Side-chain replacements in a minibinder against a DUF1320 protein

The target was a DUF1320 domain-containing protein from Winoviridae, possibly a single domain of it, with the sequence: MFLLKKDYFISIDEEDLDVVSFSSDTGTTAEAILLETEQNVIQEIASYLAGRYDTPKIFVNIEEHTAGATYAAGEFLYDAVTDKFYTALEATSASDPLTDEAKFVEGDTRPALIKRHVVNIALYELHSRINPRNIPEFRIQRRDDSIKWLKMVQDPRNNVDADFLPRRDFGEQRGNDISWNSKPKLTHDY

The starting design was a 65-residue minibinder with the sequence: NHHDDDEESNALFVNYLSLVFQASEAREAYRRDPGRNARELERYQRLAREARQRLDEFERRLAAQ

In silico complex, binder last:
Amino acid sequence: MFLLKKDYFISIDEEDLDVVSFSSDTGTTAEAILLETEQNVIQEIASYLAGRYDTPKIFVNIEEHTAGATYAAGEFLYDAVTDKFYTALEATSASDPLTDEAKFVEGDTRPALIKRHVVNIALYELHSRINPRNIPEFRIQRRDDSIKWLKMVQDPRNNVDADFLPRRDFGEQRGNDISWNSKPKLTHDY
Amino acid sequence: NHHDDDEESNALFVNYLSLVFQASEAREAYRRDPGRNARELERYQRLAREARQRLDEFERRLAAQ
């Protein structure tokens, strides 16, 4: 999963999140509804970004840390005890403490703006699922603003908002990418 | 506590998007007629800087939570 449940709390109280994630179906949990909704939203967002950006590096999967866990290099994890994120720098063993700076670097590597776009669109989808005729107007507006932003960053001539995202390696597309060999300073090629 | 932080974070996010959308409009106006709309390039550059400031503050506030 890309988001923790608490990542939604910036935009919705936990009780309200549980309401919009509710299912009366036996065997379907609120957590399962939230996770499925998040995954669908991530695929939608990735479809806008994938032409220019390395979406696997953006949409990292969180491993929830447990005592005795081991990690491969590059794995991204959350420790509920410290309330912190870590990335394994190399393969780790069960005896490697999270405080070992040779093995782990602490920090949330998920772009905050991307987390917010996932939250906004997912909350719209959850409200639409429960009561499609009574979606709060601000949920609609936030979803629409997020989609508008995604459409803008697809445009290769827009440099305002997404230079913080990892770019794709386009070895086979090198002939059409002139942005890196141009002089972007002091020019009118905006 | 979180409720107050939520309002400020949402306001920063909305302000950021508003500035980005205005910057895009200024850039498009400049592209349509660079001679008549020469001031729109400066407006674009100012709005882009302001948008980045809001984004940086937004990220800083979320990192502090």

The site joined a helical surface of the target, including L113, R116, W149 and M152, to neighboring loops bearing I10, R157 and D163. The binder lay against it with two helices. All structures and outcomes described here were computed, and none was measured in an experiment. Each variant carried one replacement and was compared with the parent, the best design up to that point.

The first variant, E59D, shortened a glutamate in binder helix 2 that grazed target A112. When this replacement was made, predicted binding fell sharply. The variant had no reliable placement on the target, a result that so light a contact does not explain.

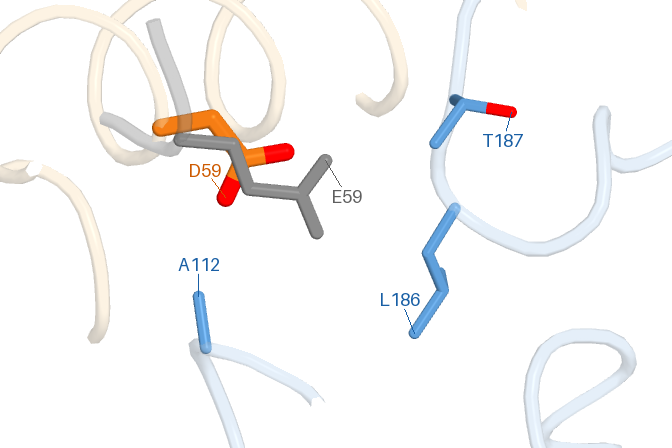
E59D near target A112, L186 and T187, with the old side chain gray, the new one orange and target residues blue. The close-ups each come from a single predicted structure, whose polar contacts are dashed; only those that persist from model to model count as bonds in the text.

Y44F removed the hydroxyl from a helix 2 tyrosine that only brushed target V160. With this change, affinity was expected to decrease. No dependable binding arrangement emerged, and the parent's contacts showed no role for the hydroxyl.

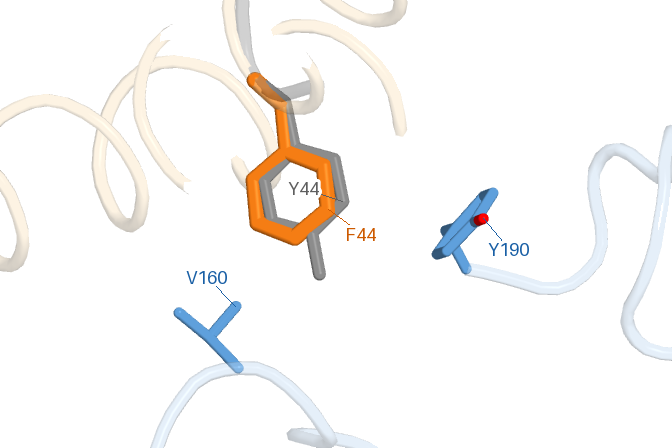
Y44F overlaid on the parent's pose, near target V160 and Y190.

R27F replaced a helix 1 arginine that hydrogen-bonded to the backbone of target R157. Introducing phenylalanine raised predicted affinity greatly, and this variant became the parent. The binder shifted, and F27 packed against target N159. Binder Y44 gained a hydrogen bond to N159 and binder D5 met target S11, while binder V20 left target M152. The ring probably suited this loop better than a positive charge beside R157, although the shift may have contributed too.

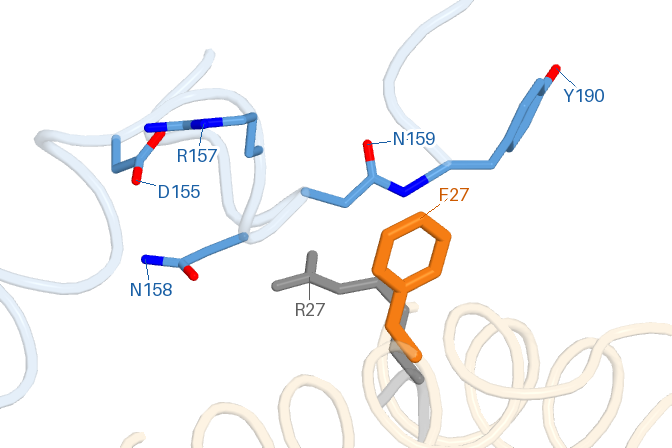
R27F beside target R157, N158 and N159.

S9I put a branched hydrophobic group in place of a helix 1 serine hydrogen-bonded to target R116. When it was made, modelled binding dropped steeply. No convincing complex formed in the prediction. Isoleucine cannot accept that hydrogen bond, and its bulk may also have crowded the arginine.

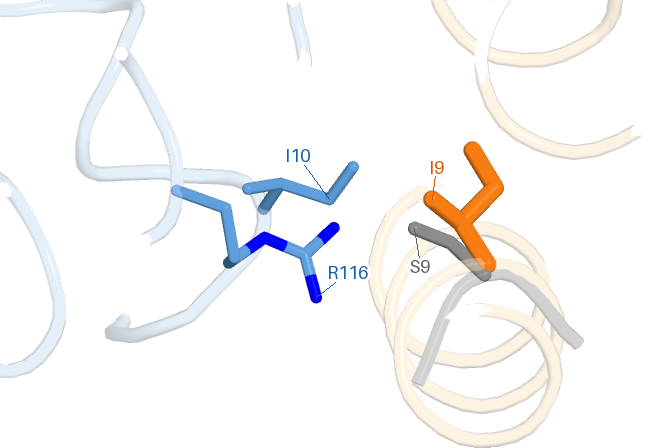
S9I overlaid on the parent's pose, near target I10 and R116.

L62R changed a helix 2 leucine that rested on target I10 and A112. With arginine there, affinity was predicted to decrease greatly. The binder's position became uncertain, plausibly because a charged group was a poor partner for these two nonpolar side chains.

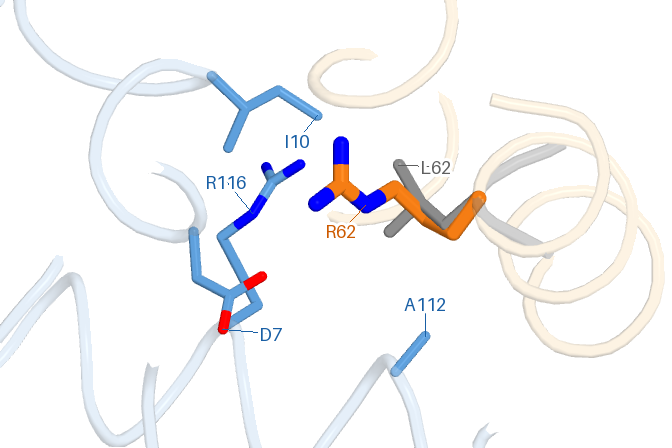
L62R overlaid on the parent's pose, near target I10, A112 and R116.

F27M exchanged the binder ring lying against target N159 for a flexible side chain. Introducing methionine lowered computed affinity. M27 still packed on N159, and binder R31 gained a hydrogen bond to that residue. Methionine thus preserved the contact, but perhaps covered the loop less well than a flat, rigid ring.

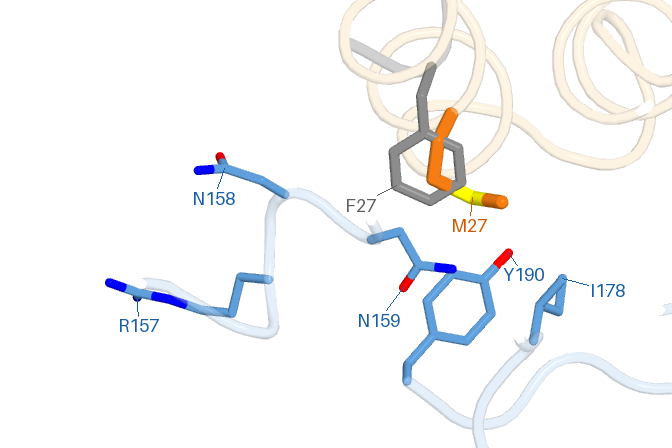
F27M near target R157, N159 and I178.

R52K kept the positive charge of a helix 2 arginine that formed a salt bridge with target D163. When lysine was substituted, predicted binding fell markedly. The variant could not be placed with confidence. Charge alone seemed insufficient: arginine reaches farther and can offer a carboxylate two hydrogen bonds at once.

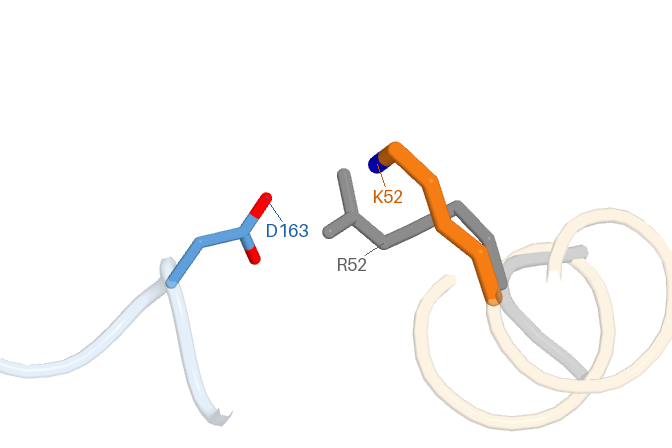
R52K overlaid on the parent's pose, near target D163.

R31F replaced a helix 1 arginine that, in this parent, hydrogen-bonded to the backbone of target R157. With this replacement, affinity was expected to decrease substantially. No trustworthy arrangement was found, possibly because the ring could not donate that bond. The exchange that had helped at position 27 therefore did not transfer one helical turn away.

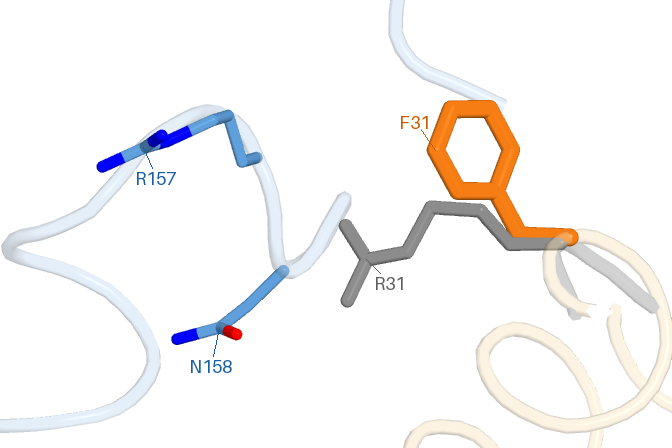
R31F overlaid on the parent's pose, near target R157 and N158.

S24A removed the hydroxyl from a helix 1 serine lying against target M152. Introducing alanine raised predicted affinity, and the variant became the parent, carrying R27F with it. A24 packed on target N158, binder F27 and Y30 reached target I178, and binder R31 packed on target R157. Near the binder's N terminus, D5 lost target S11 and R142, and D6 lost a backbone hydrogen bond to target I10. Alanine favors helices and needs no polar partner, which may have let this stretch settle against the target's loops.

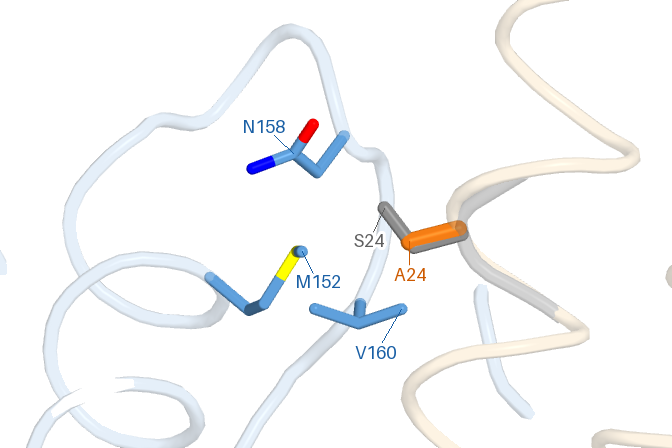
S24A near target M152, N158 and V160, with the earlier binder overlaid on the new pose.

R49I altered a helix 2 arginine in marginal contact with target S182, K183 and P184. When it was made, computed binding went down sharply. The model gave no secure placement, and the parent's faint contacts offer little explanation.

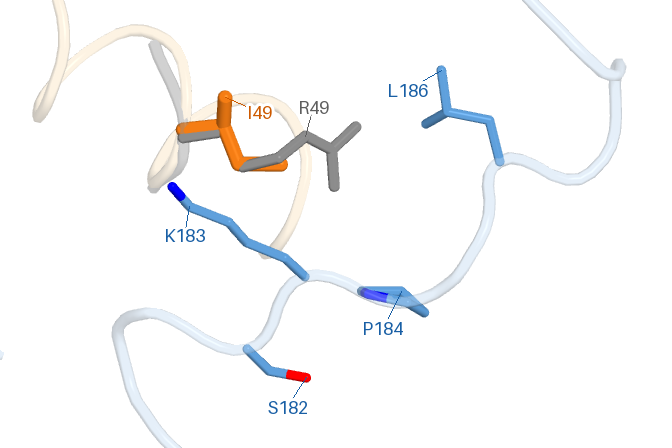
R49I overlaid on the parent's pose, near target S182, K183 and P184.

F27R restored the original arginine where the binder's phenylalanine now touched both target N159 and I178. With this reversal, affinity was predicted to decrease greatly. R27 again bonded to the backbone of target R157, and the binder shifted. It gained contacts with target D145, M152 and D161, but binder V20 lost target W149, and both V20 and binder A23 lost target W180. The ring had apparently supported packing well beyond its own neighbors.

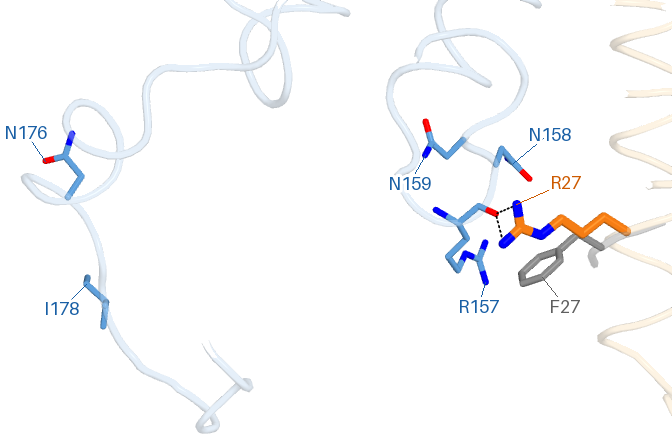
F27R near target R157, N159 and I178.

F27E placed a negative charge at the same binder position, in place of the ring against target N159 and I178. Introducing glutamate lowered modelled affinity by a wide margin. No reliable complex was predicted. With both charges faring poorly and methionine costing less, the position appeared to need nonpolar surface, preferably aromatic.

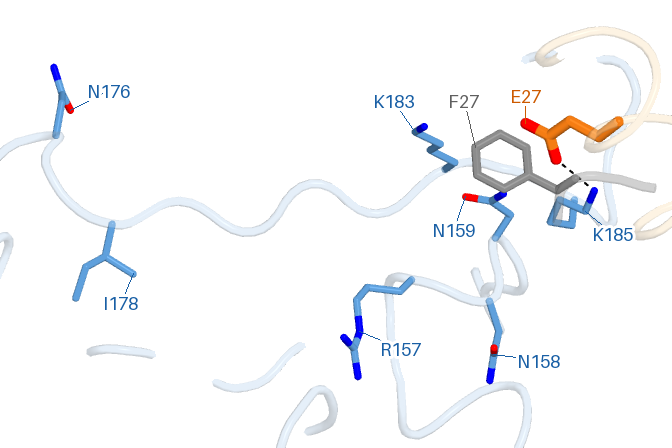
F27E near target R157, N159, I178 and K183.

Y44L changed a binder tyrosine that by now packed on target N159 and W180 and hydrogen-bonded to both the backbone and side chain of N159. When leucine was substituted, predicted binding fell steeply. The binder adopted a different orientation, in which L44 made no persistent contact. Together with Y44F in the starting design, this suggested that the hydroxyl mattered, and perhaps the ring as well.

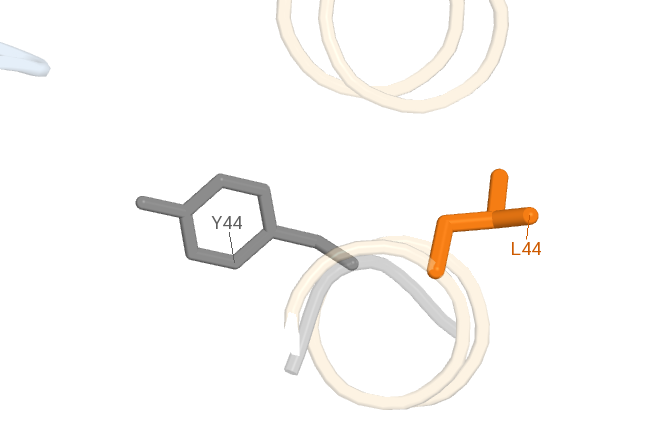
Y44L, with the earlier binder overlaid on the new pose and no target residue close enough to be drawn.

F58H replaced a helix 2 phenylalanine packed against target A112, L113 and R116. With histidine there, affinity was expected to decrease greatly. The binding arrangement became uncertain. A smaller, polar ring was probably ill suited to this largely nonpolar patch.

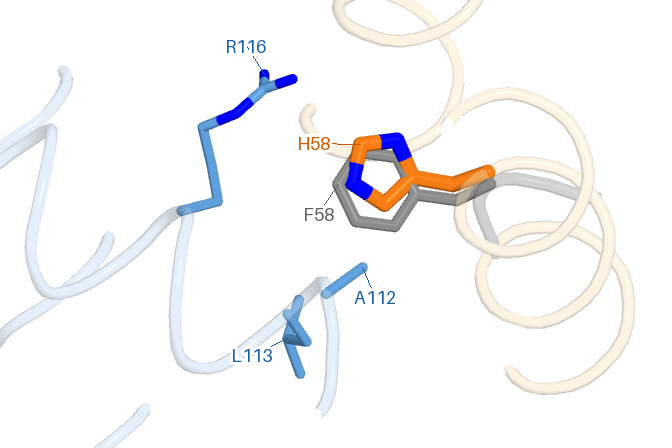
F58H overlaid on the parent's pose, near target A112, L113 and R116.

Y16W enlarged a helix 1 tyrosine that packed on target L113 and W149 and hydrogen-bonded to the latter. Introducing tryptophan lowered computed affinity considerably. The variant found no dependable position. The indole may have been too broad for the space, and it lacked the hydroxyl available to pair with W149.

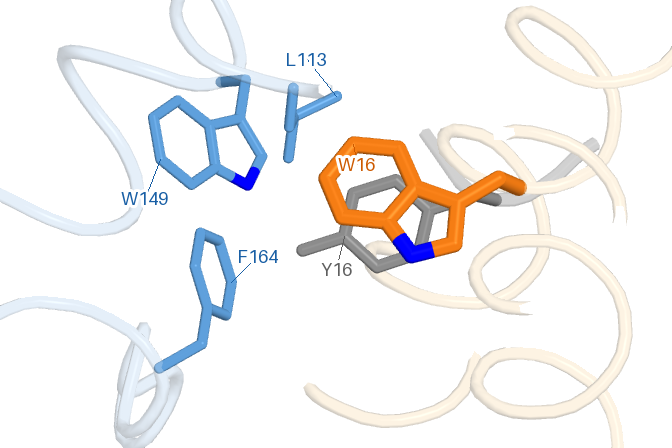
Y16W near target L113, W149 and F164.

F58L put an aliphatic side chain in place of the binder ring spanning target A112, L113 and R116. When it was made, predicted binding went down. L58 retained only A112. Elsewhere, binder N10 bonded to target R116 and binder F21 met target D145, while binder A24 lost target N158. Leucine cost less than histidine, suggesting that nonpolar character mattered most, with phenylalanine's size adding reach.

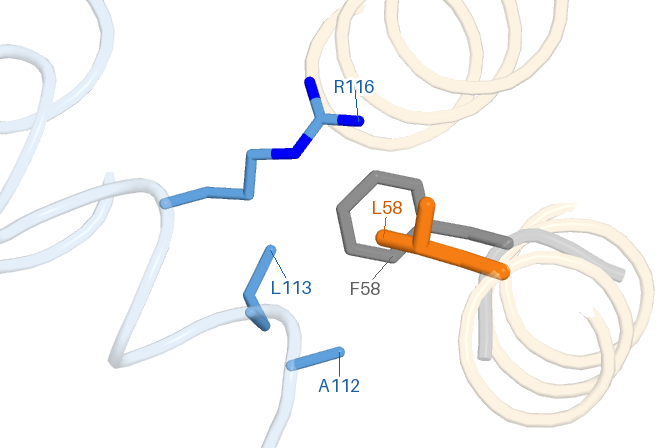
F58L near target A112, L113 and R116.

N10A trimmed a helix 1 asparagine that lightly touched target R116 and R142. With alanine there, affinity was predicted to decrease sharply. No confident placement remained. N10 had bonded to R116 in some other designs, but its faint contacts in this parent do not account for the loss.

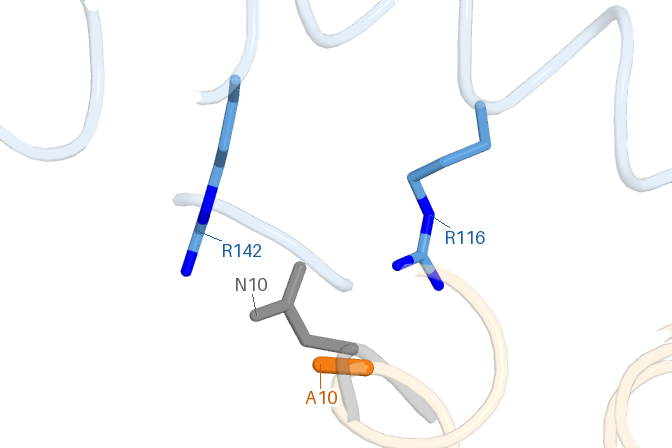
N10A overlaid on the parent's pose, near target R116 and R142.

A23L enlarged a helix 1 alanine that sat against target W180. Introducing leucine lowered modelled affinity greatly. The binder shifted, leaving L23 just grazing target V160. Binder F13 gained target D145, but binder V20 lost target W149 and W180, and binder F21 lost W149. The extra bulk probably prevented close approach to the tryptophans.

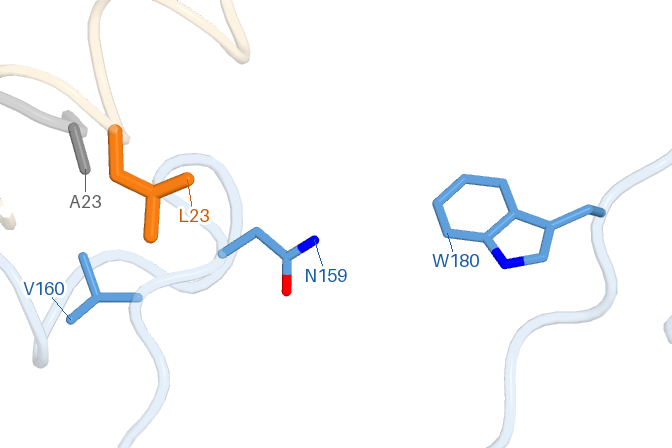
A23L near target N159, V160 and W180.

The best design carried R27F and S24A. It had a confidently modelled interface and was predicted to bind far better than the starting design. Its sequence was: NHHDDDEESNALFVNYLSLVFQAAEAFEAYRRDPGRNARELERYQRLAREARQRLDEFERRLAAQ

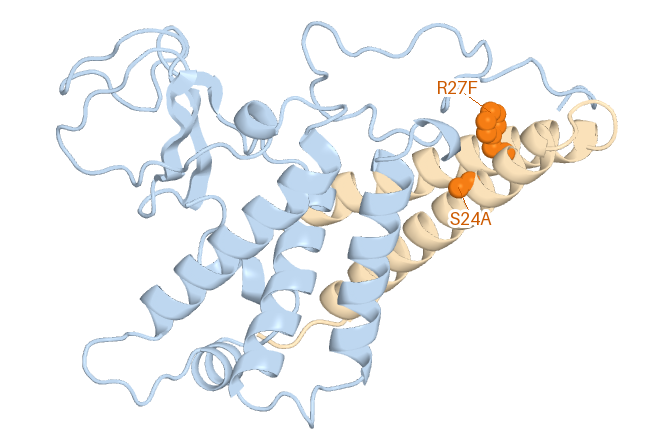
The final complex, with the target pale blue, the binder pale orange and the side chains that differ from the start as orange spheres.

For this target, the predictions favored a broad nonpolar face. Binder F13, Y16, L17, V20, F21 and L55 covered the region around target L113 and W149, although only Y16 among them was varied, and tyrosine was preferred to tryptophan. Phenylalanine at 58 and leucine at 62 suited the patch around target A112. Against the target loops bearing N158, N159, I178 and W180, the preferred binder residues were alanine at 23 and 24, phenylalanine at 27 and tyrosine at 44.

The predictions also favored specific polar partners: binder S9 for target R116, binder R31 for the backbone of target R157, and arginine rather than lysine at binder 52 for target D163. They argued against charge at binder positions 27 and 62, a polar ring at 58 and added bulk at 23. They also favored retaining binder N10, R49 and E59, whose replacement was costly even though they had scarcely touched the target when varied.